Substitutions in a minibinder against the bacterial ribonuclease VapC

Our target was the bacterial ribonuclease VapC: MRVVFADAAYWIALWNPRDAMHERALAVAARLGSAAVVTTQVVLFEALNFMAGMGEFRRLFAARMVRDLEDNPDLEIVPQTDAQFRSAVERYADRPDQRWGLTDCASFLLMEQRNITEALTHDRDFEQAGFTALLRRGQ

We began with this minibinder: MDKKQKYGEGLYELSKEYMKNLPEEIKEDLSFVITILIINRNPKIGKEAVEFVLKKHGLPVSKEIYDLDLEISEEVEK

In silico complex, binder last:
């Protein structure tokens, strides 16, 4: 069974129709089929924060989507733990040669631990970390 | 192609045709409804979102969107 990781860039692109990647994100989402999706509370925190000023419809229904997805067997929202936070800070400190944000470091660690190699994102940092970025070049 | 992929691709393709000539603000809101339908695959939330958009824009219930969701849901159930 195919498992893919969903980054904040994916959720923002889907939820914001003015995002440059909106149509690509939607097309990719439509083609996921039975693939399992893994995302994190920290990723959704970032995406919902980005959506906060985009009006009542976006605010209410982005939150409603997330609430409903907690019951969806094809999608996992990984809770944030103290251990995950500490490990992400360690990875952040271990790569001073990179510009990876803390959320990305947490995502990379989770992907490594779960043997997930494909991410729903257009962020080059995922490719730099050795993953496939599914929103780049119409993948 | 599995049933979930058929549902998602079918909904995406038909929605592009239905939204083709709508005003941009309405297309943006309906595109978010399509996102909900594709991601959540929960007709209850999709219906609530459609009703919100129609009320927001003063629009009558679109038979085409309702029929589209019904057609795709039936195809997936095969």
């Amino acid at each position: 069974m195919r498992v893919v990781f969903a980054d904040a860039a994916y959720w923002i692109a889907l939820w914001n129709p003015r995002d440059a990647m909106h149509e690509r994100a939607l097309a990719v989402a439509a083609r996921l089929g039975s693939a399992a999706v893994v995302t994190t509370q920290v990723v959704l925190f970032e995406a919902l924060n980005f959506m906060a000023g985009m009006g009542e419809f976006r605010r209410l229904f982005a939150a409603r989507m997330v609430r409903d997805l907690e019951d969806n067997p094809d999608l996992e929202i990984v809770p944030q733990t103290d251990a995950q936070f500490r490990s992400a800070v360690e990875r952040y400190a271990d790569r001073p040669d990179q510009r990876w944000g803390l959320t990305d470091c947490a995502s990379f660690l989770l992907m490594e631990q779960r043997n997930i190699t494909e991410a729903l994102t257009h962020d080059r940092d995922f490719e730099q970390a050795g993953f496939t970025a599914l929103l780049r070049r119409g993948q | 192609m599995d049933k979930k992929q058929k549902y998602g691709e079918g909904l995406y393709e038909l929605s592009k045709e239905y939204m083709k000539n709508l005003p941009e603000e309405i297309k943006e809101d309906l595109s978010f409804v399509i996102t909900i339908l594709i991601i959540n695959r929960n007709p209850k939330i999709g219906k609530e979102a459609v009703e919100f958009v129609l009320k927001k824009h003063g629009l009558p219930v679109s038979k085409e969107i309702y029929d589209l969701d019904l057609e795709i849901s039936e195809e997936v159930e095969k």

All the structures and effects on binding described here came from computer prediction, not from experiment.

We first changed the binder by Phe52Tyr, where the phenylalanine lay against target Glu56, Phe57, Leu60 and Phe61. By prediction, the variant probably bound about as strongly, so the starting sequence remained the working design. Tyrosine kept the aromatic contacts and hydrogen-bonded to target Glu56, perhaps offsetting the lost leucine contact.

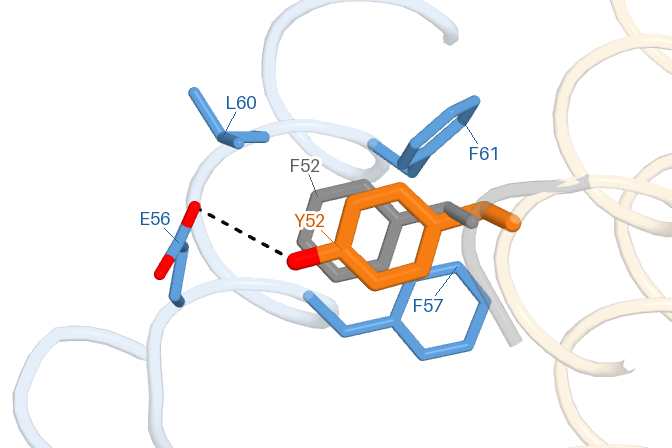
Phe52Tyr is shown with the old side chain gray, the new one orange, and target Glu56, Phe57, Leu60 and Phe61 blue. These views use one predicted model apiece and draw its polar contacts as dashes; only those that persist from model to model count as bonds in the text.

Next came Tyr12Met/Ser31Gln/Asn40Gly/Glu48Tyr. The original residues made polar contacts with target Glu23, His22, Asp68 and Arg64, respectively. In the model, this variant behaved as a poorer binder. All those bonds disappeared, a plausible cause, although no single substitution could be blamed.

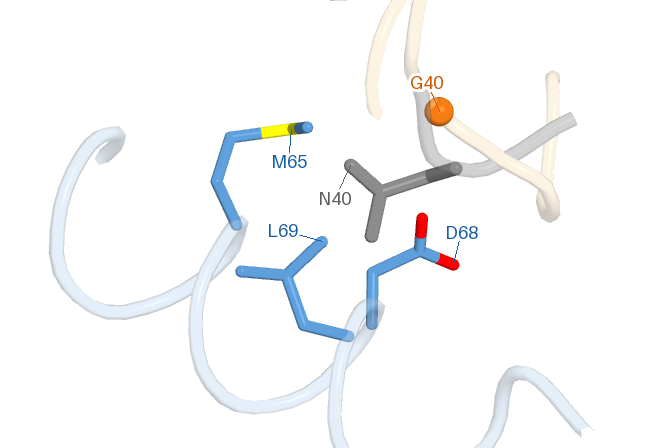
Asn40Gly is shown with target Met65, Asp68 and Leu69.

Phe32Ser replaced a ring nestled among target Trp15, Phe57, Arg58, Phe61 and Ala62. Compared with the working design, it was predicted to reduce affinity greatly. Serine hydrogen-bonded to target Arg58 and still touched Phe61, but presumably left much of this aromatic pocket empty.

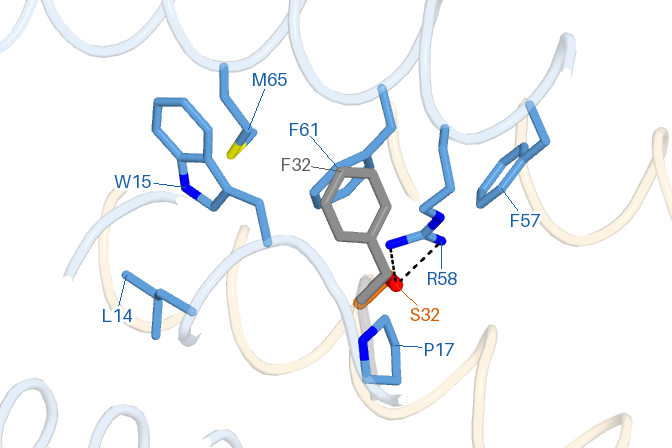
Phe32Ser is shown with target Trp15, Phe57, Arg58 and Phe61.

In Asp2Leu/Gly8Leu/Ile36Phe/Ile45Gln, the aspartate had bonded to target Ser34, the glycine had grazed Ala30, and the isoleucines had covered Phe61, Arg64, Met65 and Asp68. Taken together, the substitutions appeared to disfavor predicted binding strongly. The binder could not be placed reliably, so contacts offered no explanation.

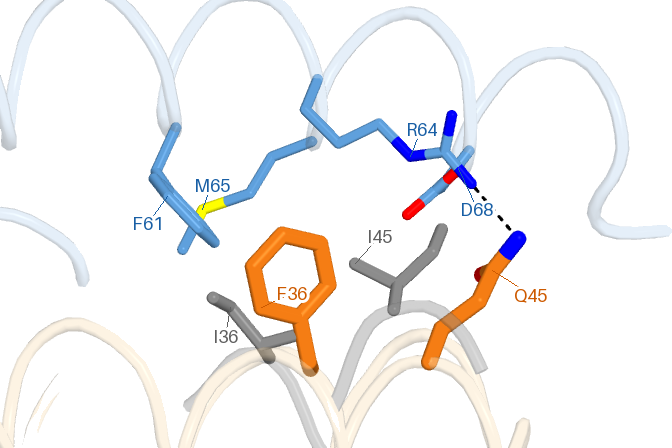
Ile36Phe/Ile45Gln is shown with target Phe61, Arg64, Met65 and Asp68.

Ser31Asn altered a serine in the binder's second helix that hydrogen-bonded to target His22. Modelled in the complex, the variant seemed a weaker binder. Asparagine only brushed target Pro17 and His22, suggesting that its longer side chain did not suit the geometry of that bond.

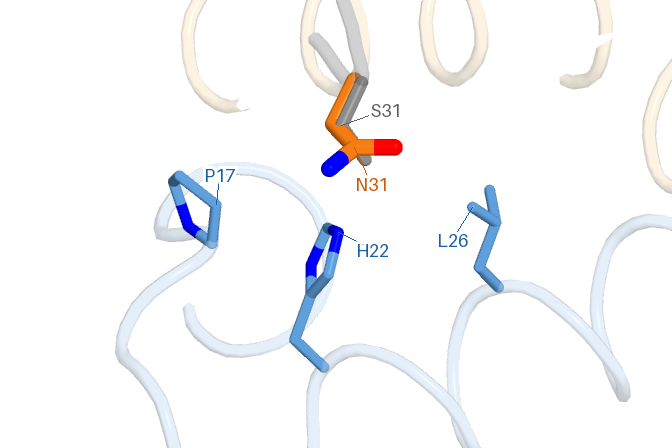
Ser31Asn is shown with target Pro17, His22 and Leu26.

Further along that helix, Ile39Glu changed a residue resting on target Leu14, Met65 and Leu69. Applied to the working design, it heavily disfavored computed binding. Glutamate gained a hydrogen bond to target Tyr10 but lost Leu69, and burying a charge among hydrophobic residues was probably costly.

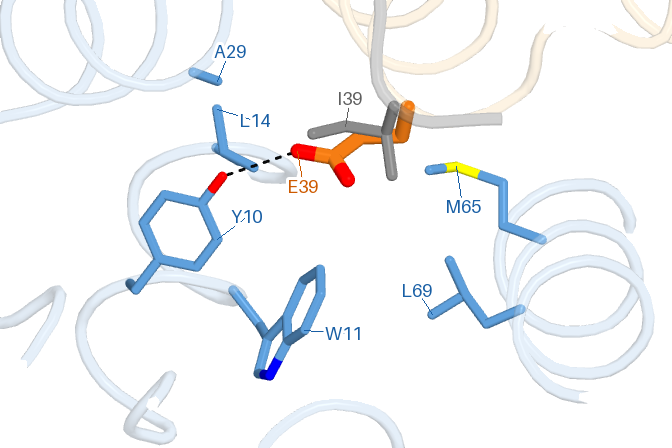
Ile39Glu is shown with target Tyr10, Leu14, Met65 and Leu69.

Gln5Val took us to the binder's first helix, where glutamine touched target Arg31 and Gly33. The prediction was that this variant probably bound less strongly. Valine reached only the glycine, apparently being too short, and a new salt bridge from binder Glu13 to target Arg31 seemed not to compensate.

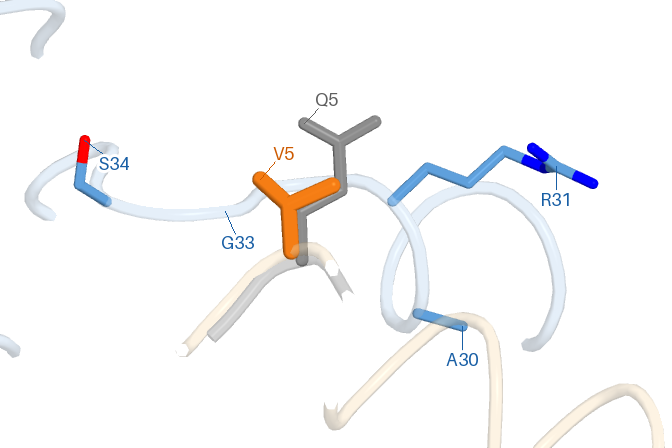
Gln5Val is shown with target Arg31 and Gly33.

Ile45Leu reshaped a side chain in the binder's third helix that met target Arg64 and Asp68. The modelled variant behaved as an improved binder and became the working design. Leucine kept those contacts and added target Phe61, probably because branching farther from the backbone let it reach the ring.

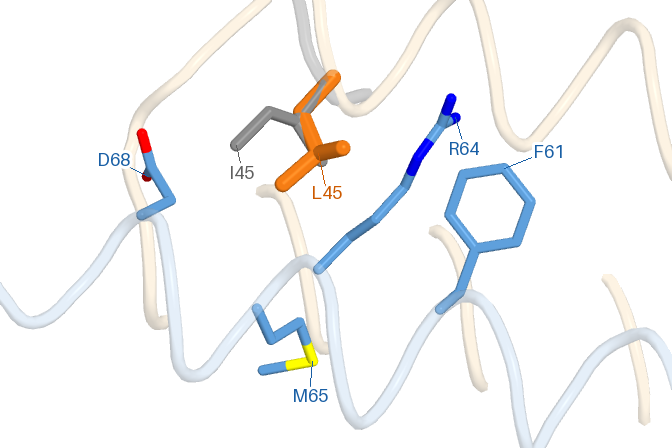
Ile45Leu is shown with target Phe61, Arg64, Met65 and Asp68.

In Lys4Thr/Ile34Val/Ala49Arg/Phe52Val, the lysine had paired with target Asp74, the isoleucine had no stable partner, and the others had touched target Phe57 and Phe61. The set was predicted to reduce affinity sharply. The salt bridge and those aromatic contacts vanished, while binder Arg49 paired with target Asp68 but approached the like-charged Arg64. Both lost contacts and repulsion may have contributed.

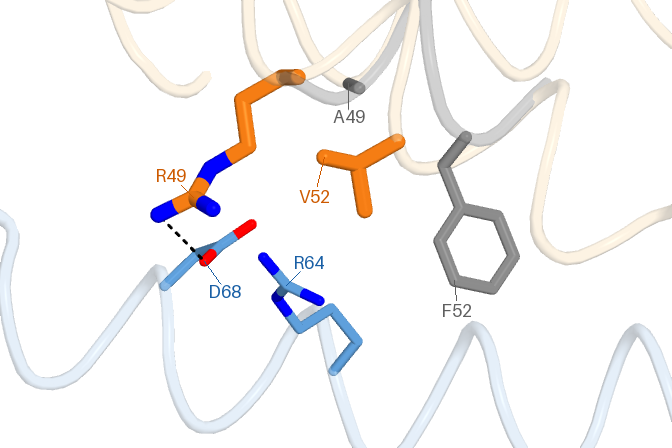
Ala49Arg/Phe52Val is shown with target Arg64 and Asp68, with the old binder overlaid on the new pose.

Ile39Val shortened the side chain facing target Leu14, Met65 and Leu69. Taken on its own, it appeared neutral for predicted binding and was not kept. Valine settled against target Trp11 and Met65, apparently exchanging one hydrophobic fit for another.

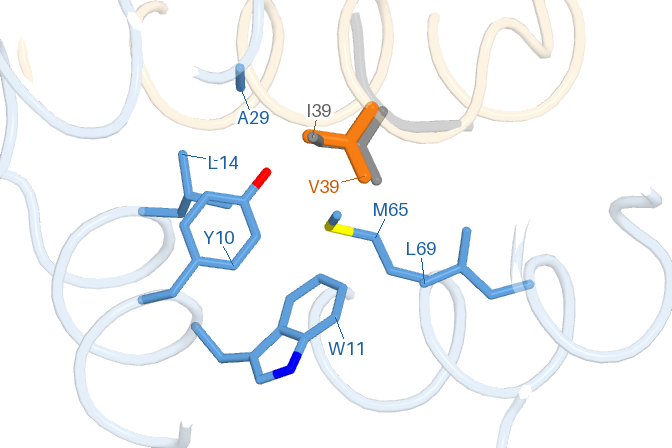
Ile39Val is shown with target Trp11, Leu14, Met65 and Leu69.

Gln5Asp/Ile38Val/Ile39Leu/Leu45Phe changed residues whose target partners included Arg31, Ala29, Leu69 and Phe61, respectively. Modelled with the target, it seemed a much weaker binder. Phenylalanine kept its predecessor's contacts, but the other named contacts faded, as did the hold of binder Asp2 and Lys4 on target Gly33. These losses may have added up.

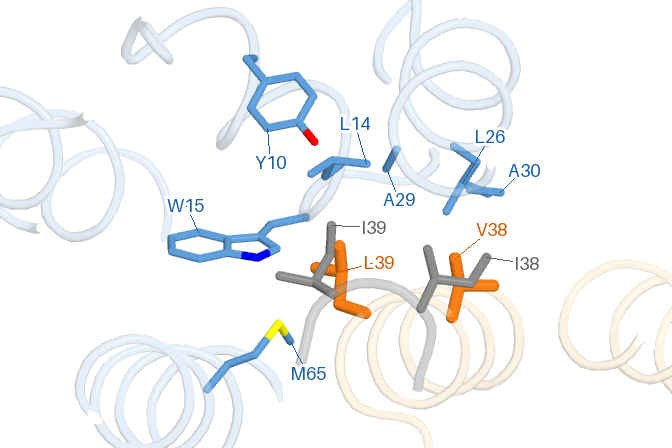
Ile38Val/Ile39Leu is shown with target Leu14, Leu26, Ala29, Ala30 and Met65.

Phe32Gln returned us to the ring surrounded by target Trp15, Phe57, Phe61 and their neighbors. Applied to the working design, it strongly disfavored predicted binding. Glutamine hydrogen-bonded to target Arg58 and the Trp15 backbone, but as with serine, polar bonds seemed a poor exchange for aromatic packing.

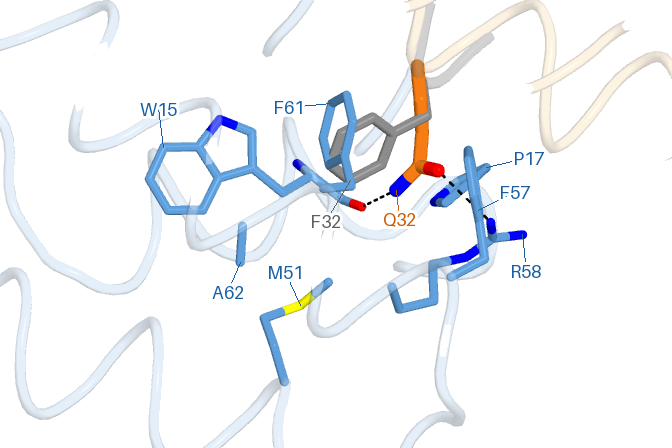
Phe32Gln is shown with target Trp15, Pro17, Arg58 and Phe61.

Ile36Tyr replaced a residue lying across target Phe61 and Met65. According to the model, this variant probably bound far less strongly. Tyrosine bonded to target Asp68 but left Phe61, and binder Ile39 lost contacts too, suggesting that the bulky ring disturbed nearby packing.

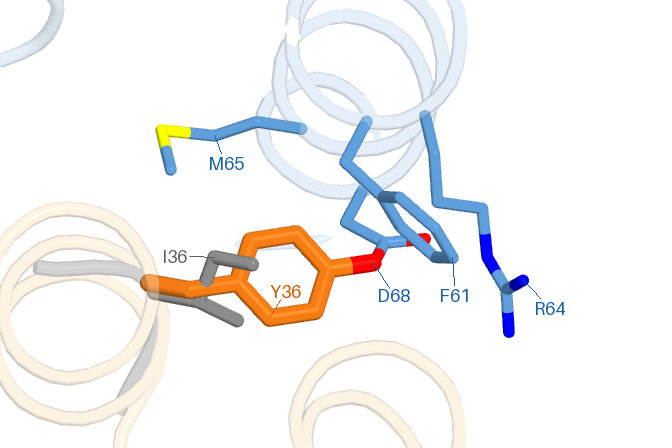
Ile36Tyr is shown with target Phe61, Met65 and Asp68.

Lys4Asn/Ile36Glu/Ala49Arg/Phe52Leu involved the partner of target Asp74 and residues covering target Phe57, Phe61 and Met65. In the prediction, it behaved as a severely compromised binder. Binder Glu36 paired with target Arg64, but both it and binder Arg49 sat near like charges, and binder Leu52 made no lasting contact. Charging a hydrophobic face was one likely problem.

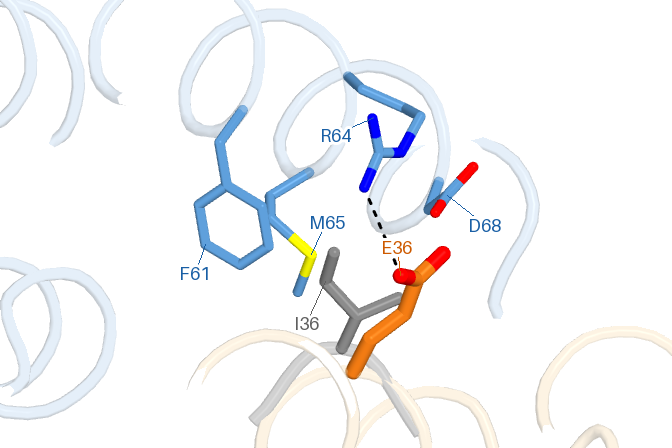
Ile36Glu is shown with target Phe61, Arg64, Met65 and Asp68.

In Asp2Ser/Glu9Val/Arg41Gln/Ala49Glu, the old residues' target partners included Ser34, Ala30, Asp74 and Phe57, respectively. The combination was predicted to lower affinity greatly. Hydrogen bonds and the salt bridge to target Asp74 were lost, and binder Glu49 approached the negative target Asp68. Any of these could have mattered.

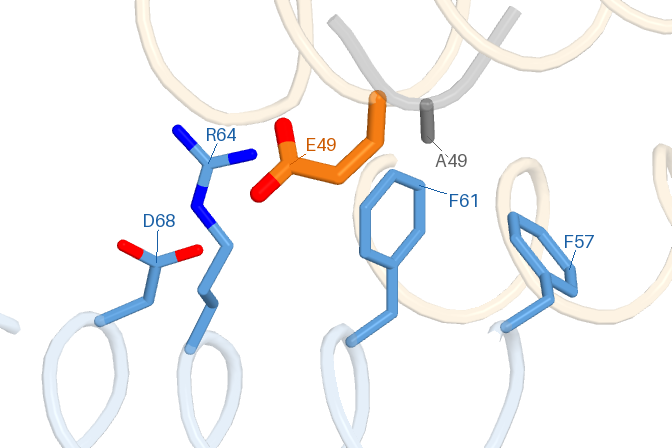
Ala49Glu is shown with target Phe57, Phe61, Arg64 and Asp68.

Then came Ile34Val/Ile39Val/Val50Ile/Phe52Tyr. Binder Ile34 and Val50 had no regular target partners, while Ile39 touched target Leu14, Met65 and Leu69, and binder Phe52 lay on the patch around target Phe57. Taken together, the substitutions appeared to favor computed binding, and all entered the working design. Binder Tyr52 added a hydrogen bond to target Glu56 with its packing intact. Binder Val39 met target Trp11 and Met65, binder Val34 grazed target Leu26, and the new isoleucine stayed out of contact. Ile39Val and Phe52Tyr had each looked neutral alone, so no single substitution earned the credit.

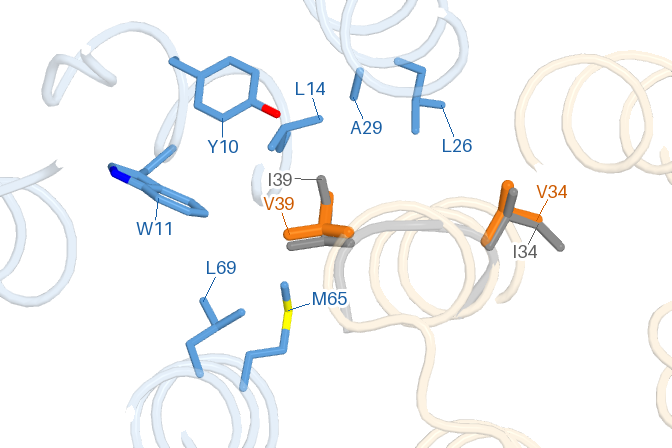
Ile34Val/Ile39Val is shown with target Trp11, Leu14, Leu26 and Met65.

Asn40Lys replaced an asparagine that hydrogen-bonded to target Asp68, Asn72 and the Met65 backbone. Modelled in the complex, the variant seemed a far weaker binder. Lysine engaged only target Asp68, and probably could not reproduce the compact amide's network despite its complementary charge.

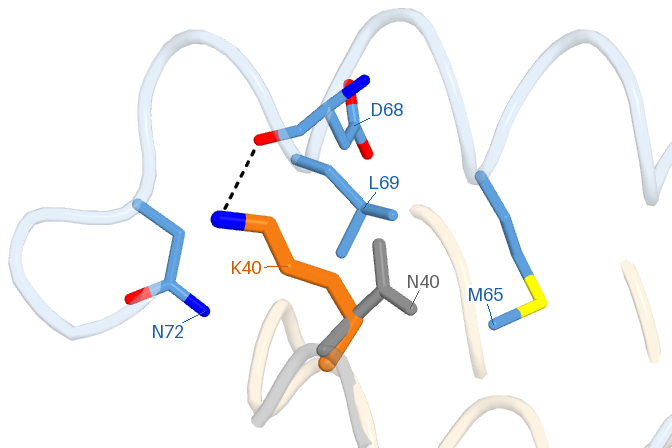
Asn40Lys is shown with target Met65, Asp68, Leu69 and Asn72.

In Tyr12Leu/Phe32Lys/Ile36Gly/Tyr52Glu, the tyrosines had bonded to target Glu23 and Glu56, and the others had packed around target Phe61 and Met65. Applied to the working design, the set strongly disfavored modelled binding. Leucine preserved the local packing without the hydrogen bond, but the other positions lost most or all of their contacts, probably hollowing out the interface.

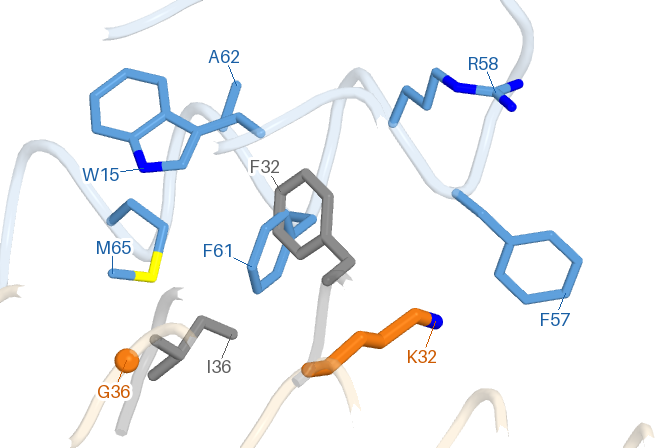
Phe32Lys/Ile36Gly is shown with target Trp15, Phe57, Phe61 and Met65.

Lys56Trp enlarged a third-helix residue that only skimmed target Phe57. By prediction, this variant probably bound much less strongly. Tryptophan lay against target Glu56, Phe57 and Leu60, but binder Phe32 lost target Ala62 and Met65. Extra bulk at the edge may have shifted the binder at the center.

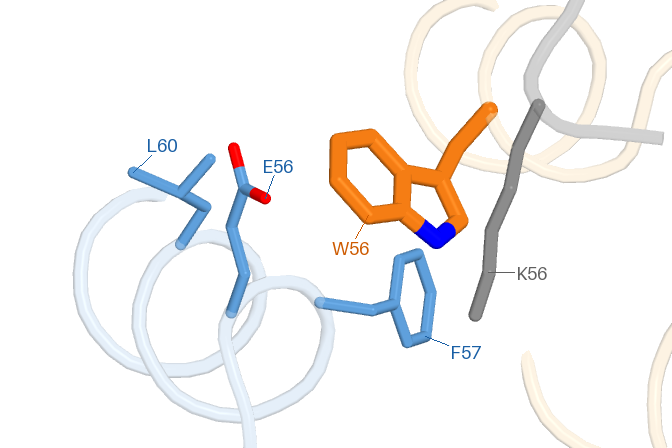
Lys56Trp is shown with target Glu56, Phe57 and Leu60, with the old binder overlaid on the new pose.

The best design overall therefore carried Ile34Val/Ile39Val/Ile45Leu/Val50Ile/Phe52Tyr and was predicted to bind far better than the starting one: MDKKQKYGEGLYELSKEYMKNLPEEIKEDLSFVVTILIVNRNPKLGKEAIEYVLKKHGLPVSKEIYDLDLEISEEVEK

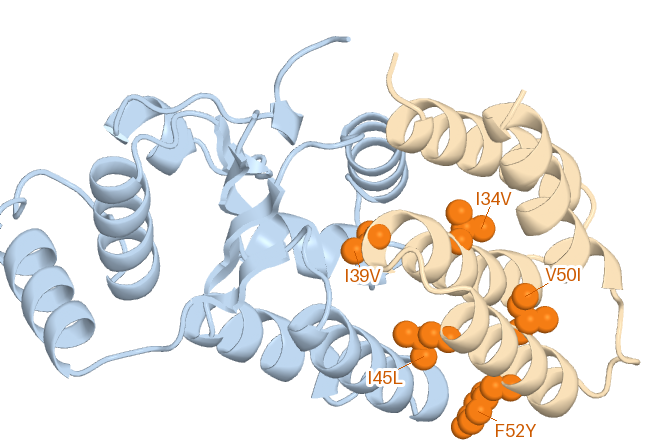
The whole final complex is shown with the target pale blue, the binder pale orange and the substituted side chains as orange spheres.

So what did this target want from a binder? The predictions favored a closely fitted hydrophobic center, with phenylalanine at binder position 32, isoleucine at 36, and valine or isoleucine at 39, covering the surface around target Phe61 and Met65. On the binder's third helix, they favored leucine at 45 and were consistent with an aromatic ring at 52 and a small, uncharged residue at 49, although departures from those last two came only in combinations.

Around that center, the predictions favored polar side chains of suitable length: binder Gln5 against target Arg31, binder Ser31 bonded to target His22, and binder Asn40 bonded to target Asp68 and the Met65 backbone. They argued against putting charges in the hydrophobic face, adding large rings at binder positions 36 or 56, and giving up central packing to gain a hydrogen bond.